# Design review: a minibinder against a DUF5675 protein

The target is a DUF5675 domain-containing protein from Prevotellaceae.

Target sequence: MEIIIIRYCYSRWGVMGALYIDGLCICHTCEHPDRHLSVGKYDVNLMGEKLFINSLIKCGKKAKYPAIRAGNGPFHSTDGSIIVGKYRASGLVINSEQTYNVLLKRADRCNKSDKSITLTIKDRKKNVYEIL

Starting binder sequence: MSKKEEGREIAKAIYNQFVAITKKVKINEKLKKLMIEFLSQVLSEEKLKEFEKNIDEYFKNGKLFKKFLEELAQ

Computed backbone of the complex, before any changes:
Amino acid sequence: MEIIIIRYCYSRWGVMGALYIDGLCICHTCEHPDRHLSVGKYDVNLMGEKLFINSLIKCGKKAKYPAIRAGNGPFHSTDGSIIVGKYRASGLVINSEQTYNVLLKRADRCNKSDKSITLTIKDRKKNVYEIL
Amino acid sequence: MSKKEEGREIAKAIYNQFVAITKKVKINEKLKKLMIEFLSQVLSEEKLKEFEKNIDEYFKNGKLFKKFLEELAQ
């Protein structure tokens, strides 16, 4: 299963993106405006109900694994975590738990089939409206 | 999602972000402008003007801001 996030908007309130699974747009994402993963490709591990991204993020003196997860907003995701949900405004997603549960079910089926989960993060600063 | 349920999700998300920001950053005019701009995306002009009028009180008493935001769920 390949998860692709295309970041389309940067603001002080967060980094907005569109999340695709196997070429289909599933939802939107919100990330911390200053503390977020670099563009690139990552392995993702499903452990319990959490989708951990195999990249250590330095949070002060501690290193943490970021996750794709539900949440209230991006400011609590200083560990590089990616909040999923329905787009409401720049820096705001809603319906986050229902959205995450859909993603979690897809990831669980993939994991039970011994298929890897990957995340690719891309940046589309030049042409935001092409993200539909 | 119902209109009432959407309003609750918006209020929750905004309030939690407000709490997180105000714990780490002192109120200043730049932050006030950024919050007004952010809220203009989800508030009516009338509610935005109410926020602008009371913004200093909301930074002093987050419970007042929470109550203000709960009106989005009505």

All structures and outcomes described here come from computed predictions, not from measurements.

## 1. Asn16→Glu, Gln17→Phe, Ala20→Ser and Gln41→Glu

In the starting design, the first parent, helix 1 residue Asn16 hydrogen-bonds to target Asn72 and His76, Gln17 touches target Gly73, and Ala20 meets target Phe75 and His76. Gln41, on helix 2, contacts target Ala89 and bonds to the neighbouring Ser90 backbone.

The variant is predicted to bind worse, so the parent stays. It has no reliable placement on the target. Lost hydrogen bonds may contribute, but no single edit can be blamed.

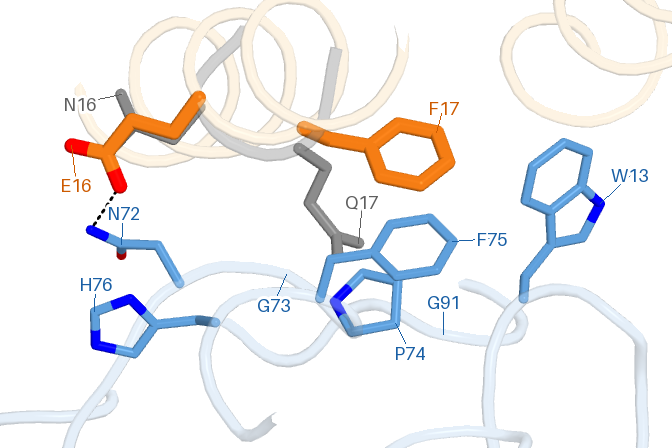
Gln17→Phe and Asn16→Glu, with old side chains in gray, new ones in orange, and target residues, including Asn72, Gly73 and His76, in blue. Throughout, dashed lines are the polar contacts of just the one model drawn; the text goes by what most predictions agree on, which may be fewer bonds.

## 2. Glu6→Arg and Asn16→Leu

On helix 1, Glu6 forms a salt bridge with target Arg88 and touches target Ile94, while Asn16 bonds to target Asn72 and His76.

Predicted binding is reduced, and neither edit is kept. The binding geometry is uncertain, but arginine would plausibly repel target Arg88, and leucine's side chain cannot form hydrogen bonds.

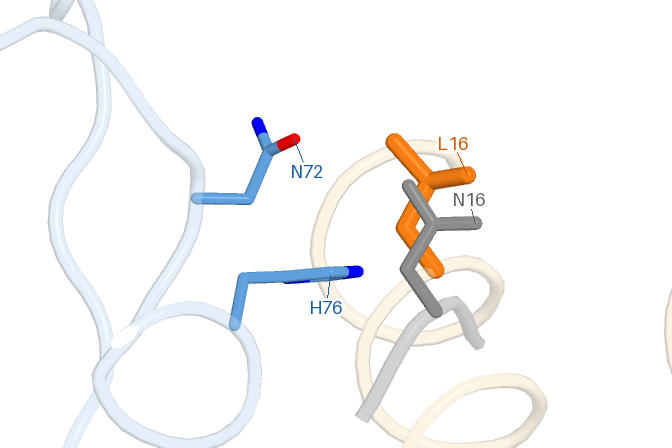
Asn16→Leu beside target Asn72 and His76.

## 3. Gln17→Trp and Leu34→Tyr

Both edits introduce aromatic rings. Binder Gln17 lies against target Gly73, and Leu34, on helix 2, against target Arg12 and Trp13.

This variant is predicted to bind better and becomes the parent. Trp17 reaches target Phe75, and Tyr34 contacts target Trp13 and Phe75, although binder Phe38 loses touch with target Leu92. The broad rings probably cover the target's aromatic side chains more fully, but their contributions cannot be separated.

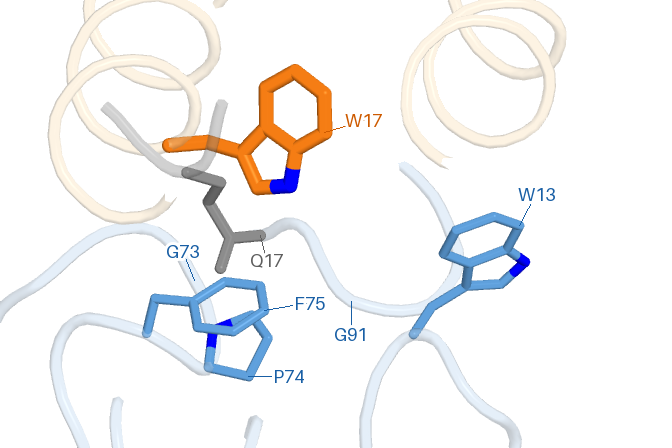
Gln17→Trp with target Trp13, Gly73, Pro74, Phe75 and Gly91.

## 4. Glu37→Arg

This edit reverses a charge on helix 2, where Glu37 makes a salt bridge with target Arg12 and rests against target Trp13.

The reversal is predicted to be harmful and is dropped. Arg37 still touches target Trp13 but brings a positive charge close to target Arg12, and binder Trp17 loses contact with target Phe75. Repulsion in place of attraction is the likely cause.

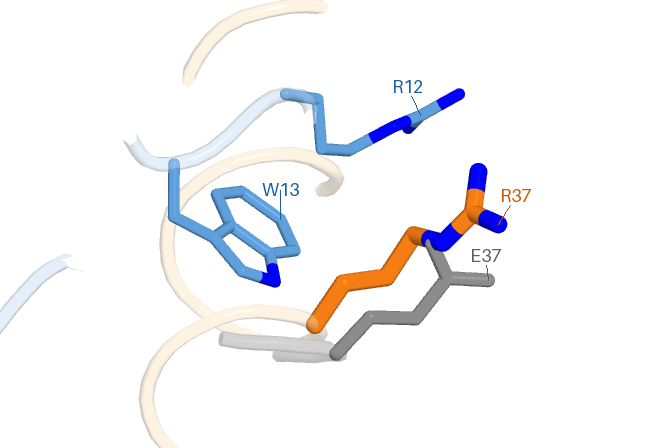
Glu37→Arg next to target Arg12 and Trp13.

## 5. Ile21→Phe

Ile21, on helix 1, touches target Phe75. The edit replaces its branched side chain with a larger, flat ring.

Predicted binding is improved, making this variant the parent. Phe21 itself has no persistent target contact. Elsewhere, binder Phe38 regains target Leu92 while binder Tyr34 loses target Phe75. An indirect shift in helix packing is possible, but the contacts do not clearly explain the gain.

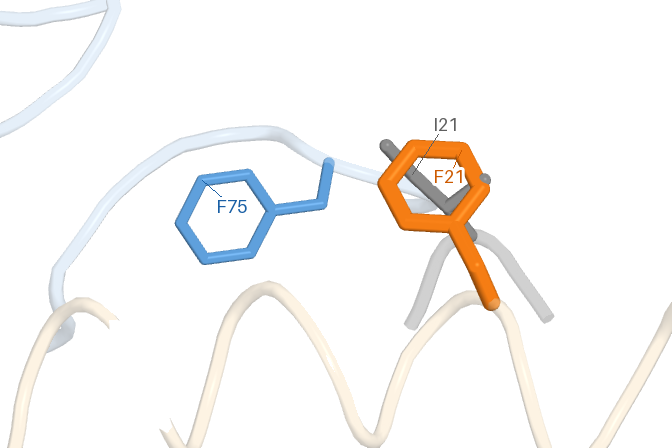
Ile21→Phe with target Phe75.

## 6. Phe21→Met, Lys24→Glu, Met35→Thr and Val42→Phe

Binder Phe21 and Met35 make no lasting contact with the target in the parent. Lys24, on helix 1, touches target His76, and Val42, on helix 2, touches target Arg88.

Together the edits are expected to enhance affinity, and all four pass into the new parent. Met21 contacts target Phe75, Glu24 meets target Phe75 and Thr78, and Phe42 spreads across target Arg88, Ala89 and Leu92. Thr35 stays off the interface.

Among unedited binder residues, Trp17 gains target Leu92, Val25 gains target Phe75, and Tyr34 hydrogen-bonds to the backbone of target Arg12. Binder Met1 and Glu9 loosen their hold on target Asn95, as does Gln41 on target Ala89. Fuller nonpolar packing around target Phe75 and Leu92 probably outweighs those losses, though no edit is tested alone.

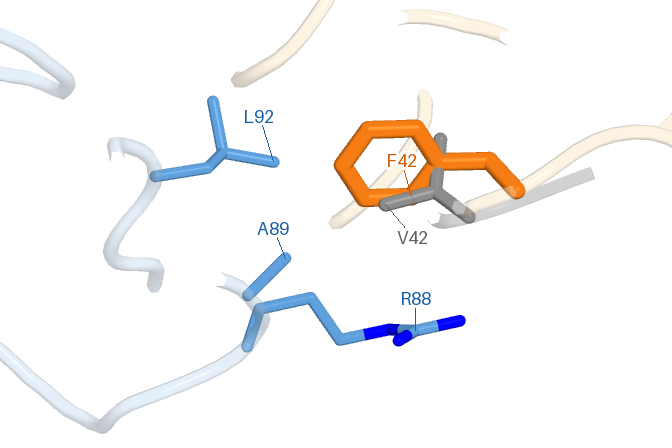
Val42→Phe beside target Arg88, Ala89 and Leu92.

## 7. Glu37→Asp

The edit shortens the binder's acidic side chain that pairs with target Arg12 and leans on target Trp13.

Predicted binding is essentially unchanged, and the parent keeps glutamate. Asp37 preserves both contacts. Taken with variant 4, this suggests that charge matters more than exact length here.

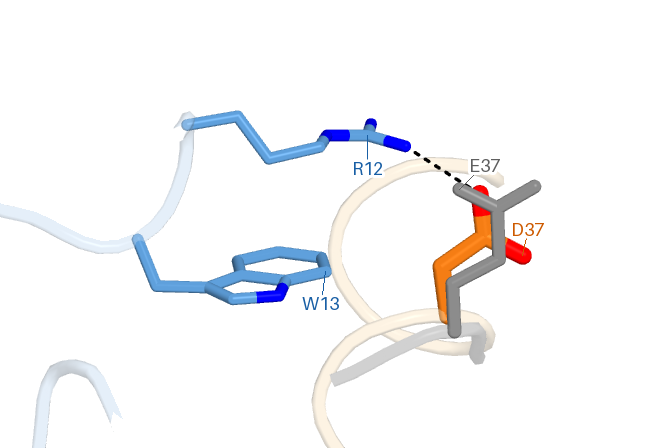
Glu37→Asp next to target Arg12 and Trp13.

## 8. Lys63→Gln

This edit removes a positive charge from binder helix 4, where Lys63 has no regular contact with the target.

It is predicted to be harmless, with no clear gain, and is not adopted. Gln63 also finds no target partner, which probably explains the lack of effect.

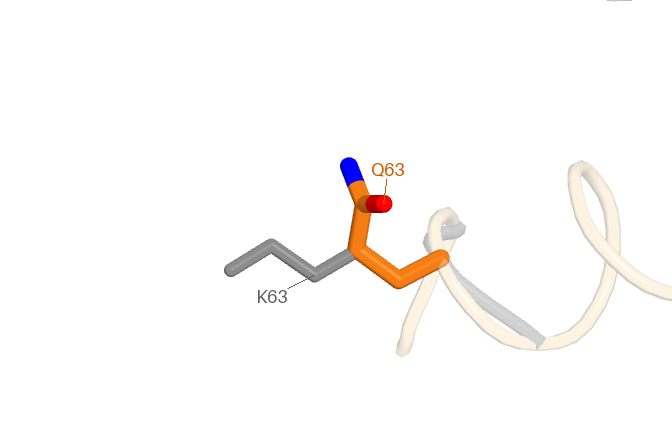
Lys63→Gln, with no target residue near enough to be drawn.

## 9. Ala13→Ser

Ala13, on helix 1, sits against target Asn72 and Leu92. Serine adds a hydroxyl group to this small side chain.

The edit is expected to reduce affinity, so alanine stays. Ser13 hydrogen-bonds to target Asn72 and touches target Ile94 instead of Leu92. Binder Glu9 and Gln41 gain bonds to the target backbone, but binder Asn16 loses its bond to target Asn72, and Tyr34 its bond to target Arg12. The hydroxyl may compete with Asn16 while disturbing a nonpolar contact, so a new hydrogen bond need not be a net gain.

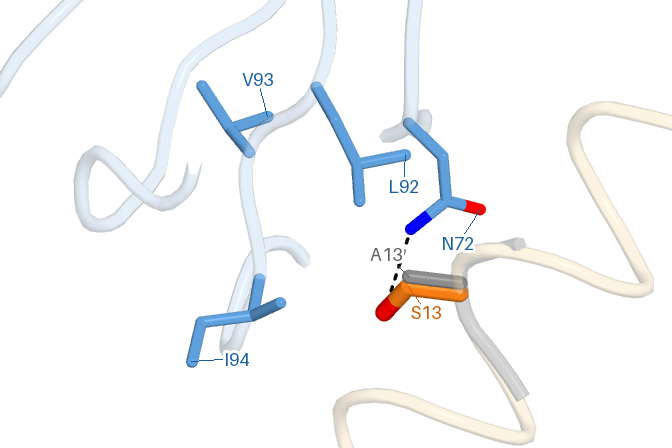
Ala13→Ser among target Asn72, Leu92, Val93 and Ile94.

## 10. Val25→Met

Val25 lies in the binder loop after helix 1 and touches target Phe75.

With methionine there, the variant is predicted to bind about as well as the parent, which is retained. Met25 touches the same target ring, and its extra length appears to add little.

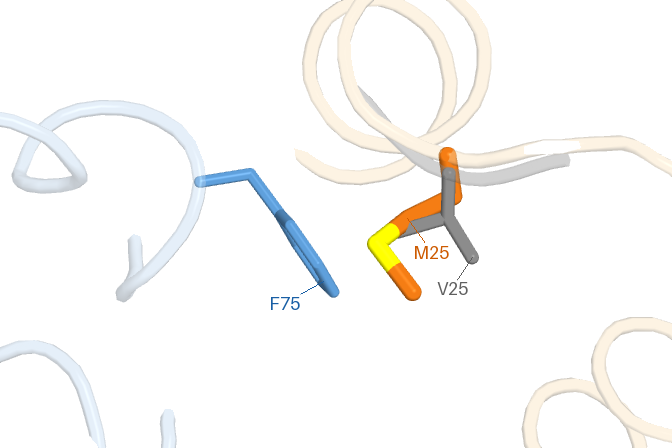
Val25→Met beside target Phe75.

## 11. Trp17→Asn, Met21→Gln, Tyr34→Asp and Glu71→Lys

Binder Trp17, Met21 and Tyr34 all contact target Phe75. Trp17 also reaches target Leu92, and Tyr34 target Arg12 and Trp13. Glu71, on helix 4, is outside the interface.

Predicted binding is greatly reduced, and the parent stands. No dependable binding arrangement emerges. Turning three large hydrophobic side chains into polar ones probably strips away the packing around target Phe75.

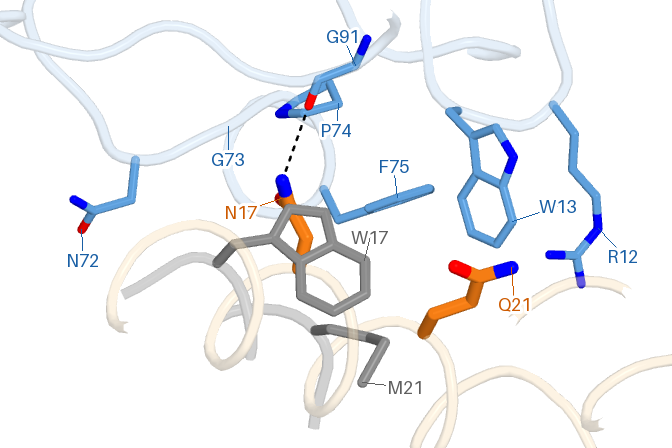
Trp17→Asn and Met21→Gln with target residues including Trp13, Pro74 and Phe75.

## 12. Met21→Val, Glu24→Lys, Tyr34→Leu and Ser40→Lys

Binder Met21, Glu24 and Tyr34 share target Phe75, with Glu24 also touching target Thr78 and Tyr34 engaging target Arg12 and Trp13. Ser40, on helix 2, has no consistent target partner.

The variant is predicted to bind far worse and is discarded. Its position on the target is unresolved. Smaller side chains at 21 and 34 may leave gaps, but Lys24 and Leu34 both occur in the starting design, so the damage may depend on the combination.

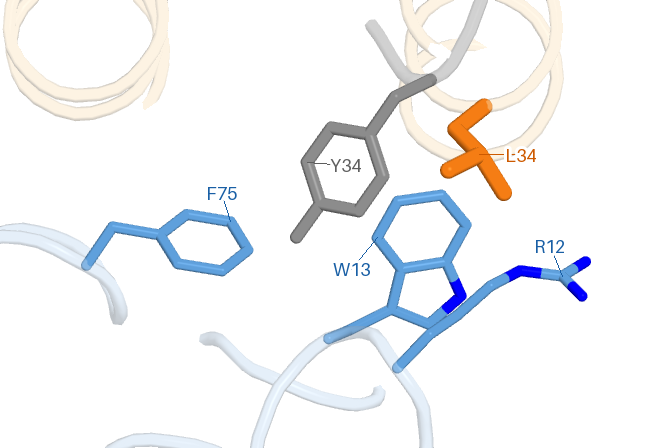
Tyr34→Leu with target Arg12, Trp13 and Phe75.

## 13. Met1→Gly, Ala13→Asp, Glu24→Leu and Phe42→Tyr

The binder's terminal Met1 only grazes target Asn95. Ala13 contacts target Asn72 and Leu92, Glu24 target Phe75 and Thr78, and Phe42 target Arg88, Ala89 and Leu92.

These edits are expected to reduce affinity sharply, and none is carried forward. The modelled complex is too uncertain to supply contacts. Asp13 is a reasonable suspect, since even serine is disfavored there and a charge would be costly to bury, but the other edits may contribute.

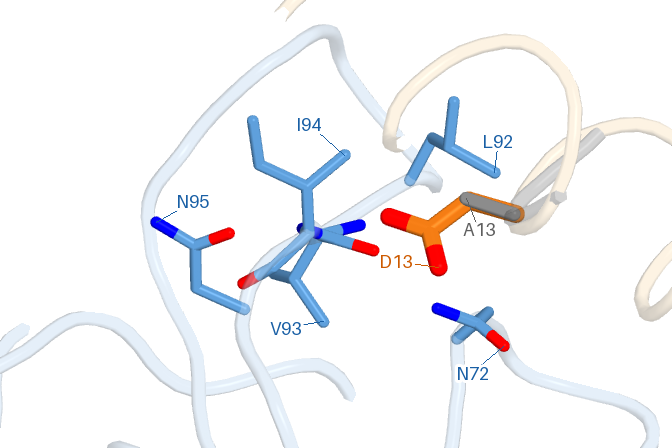
Ala13→Asp, with the variant laid onto the parent's pose, near target Asn72, Leu92 and Ile94.

## 14. Trp17→Arg, Met21→Val, Tyr34→Asp and Gly62→Pro

Between them, binder Trp17, Met21 and Tyr34 cover target Arg12, Trp13, Phe75 and Leu92. Gly62, on helix 4, makes no sustained target contact.

The set is predicted to be very harmful, leaving the parent in place. Arg17 keeps target Phe75 but not Leu92, while Val21 and Pro62 sit off the interface. Asp34 trades the tyrosine's packing and hydrogen bond for a salt bridge with target Arg12. Binder Glu24 gains a bond to target His32, and binder Phe38 loses target Gly91. The new polar contacts apparently cannot replace the lost packing, and proline may also distort helix 4.

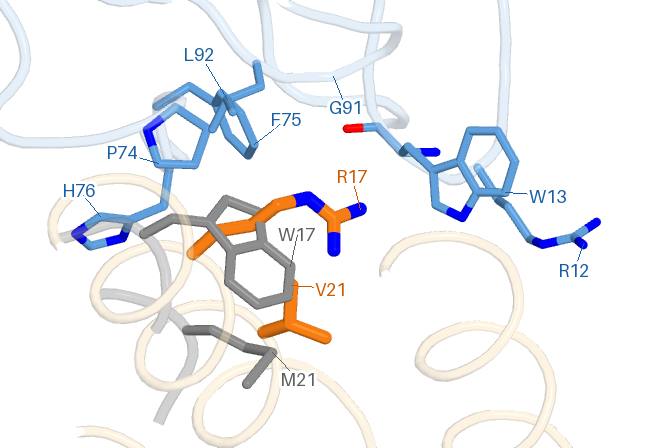
Trp17→Arg and Met21→Val with target residues including Trp13, Phe75 and Leu92.

## 15. Glu6→Arg, Glu9→Trp, Met21→Gln and Gln41→Asn

Binder Met21 rests on target Phe75. The other three make only glancing contacts: Glu6 with target Lys86 and Ile94, Glu9 with target Ile94 and Asn95, and Gln41 with target Trp13, Ala89 and Ser90.

Predicted binding falls steeply, so the parent is kept. The variant cannot be placed with confidence. Arg6 may be repelled by target Lys86 and Arg88, and Gln21 may suit the aromatic patch poorly, but neither effect is isolated.

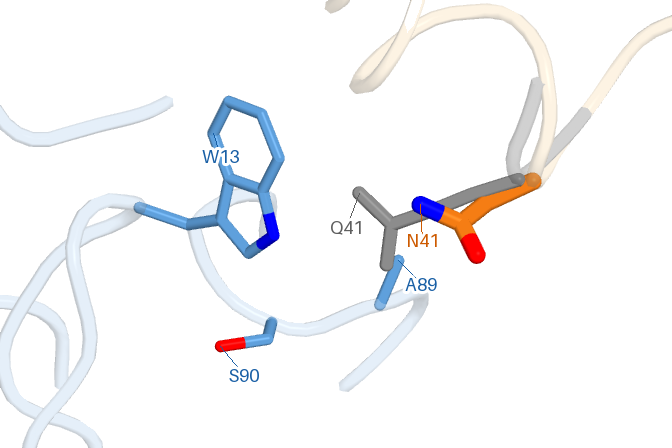
Gln41→Asn, with the variant superimposed on the parent's pose, near target Trp13, Ala89 and Ser90.

## 16. Trp17→Asn, Met21→Gln, Tyr34→Asp and Gly62→Pro

The three interface edits of variant 11, at binder residues surrounding target Phe75, now accompany a proline at noncontacting position 62.

This variant is predicted to bind much worse and is not adopted. Asn17 touches target Leu92 but no longer Phe75, which Gln21 still reaches. Asp34 pairs with target Arg12 and touches target Trp13, also losing Phe75. Since variant 11 fares similarly without proline, the shared polar edits are the likelier cause: they can touch the target, but probably bury less nonpolar surface.

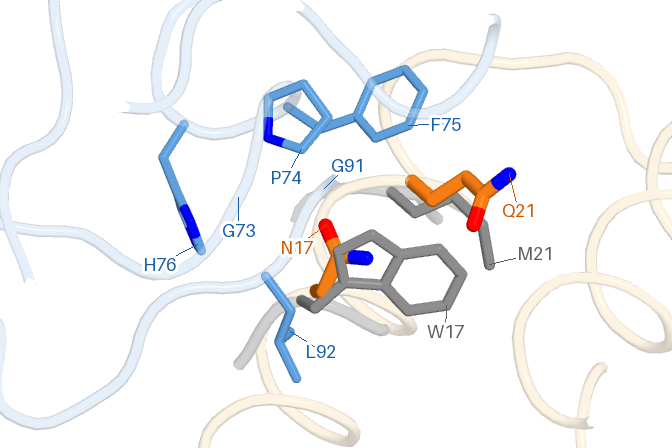
Trp17→Asn and Met21→Gln with target residues including Phe75, His76 and Leu92.

## The resulting design and what the predictions favor

The best design is variant 6, which has a confidently modelled interface and is predicted to bind far better than the start. It carries Gln17→Trp, Ile21→Met, Lys24→Glu, Leu34→Tyr, Met35→Thr and Val42→Phe.

Final binder sequence: MSKKEEGREIAKAIYNWFVAMTKEVKINEKLKKYTIEFLSQFLSEEKLKEFEKNIDEYFKNGKLFKKFLEELAQ

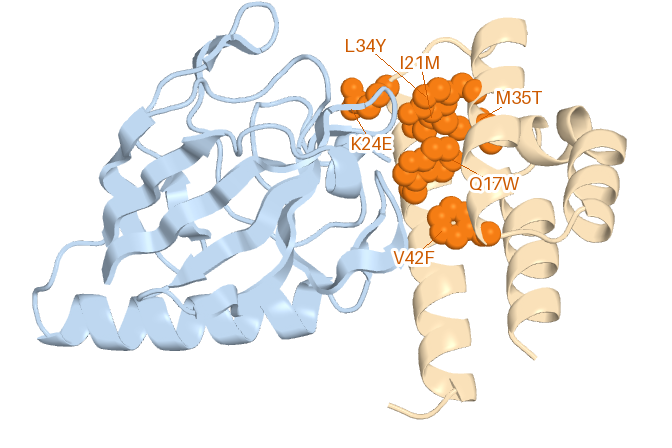
The whole final complex, with the target in pale blue, the binder in pale orange and side chains that differ from the start as orange spheres.

The predictions favor broad hydrophobic coverage of target Trp13, Phe75 and Leu92 by binder helices 1 and 2. Aromatic residues at binder positions 17, 34, 38 and 42 supply much of it, though the evidence comes from grouped edits and Phe38 is never varied. Binder Ala20, Met21, Glu24 and Val25 complete the rim around target Phe75, and binder Ile10 covers target Arg88 and Ile94. Position 21 appears to suit methionine or phenylalanine, and position 25 accepts valine or methionine.

Around this core, the predictions favor a small nonpolar alanine at binder position 13, Asn16 bonded to target Asn72, and either acidic residue at 37 opposite target Arg12. They argue against a positive charge at 37, a polar group at 13 and, less certainly, arginine at 6. Above all, they disfavor replacing the large hydrophobic side chains at 17, 21 and 34 together with smaller or polar ones, even when a new salt bridge results.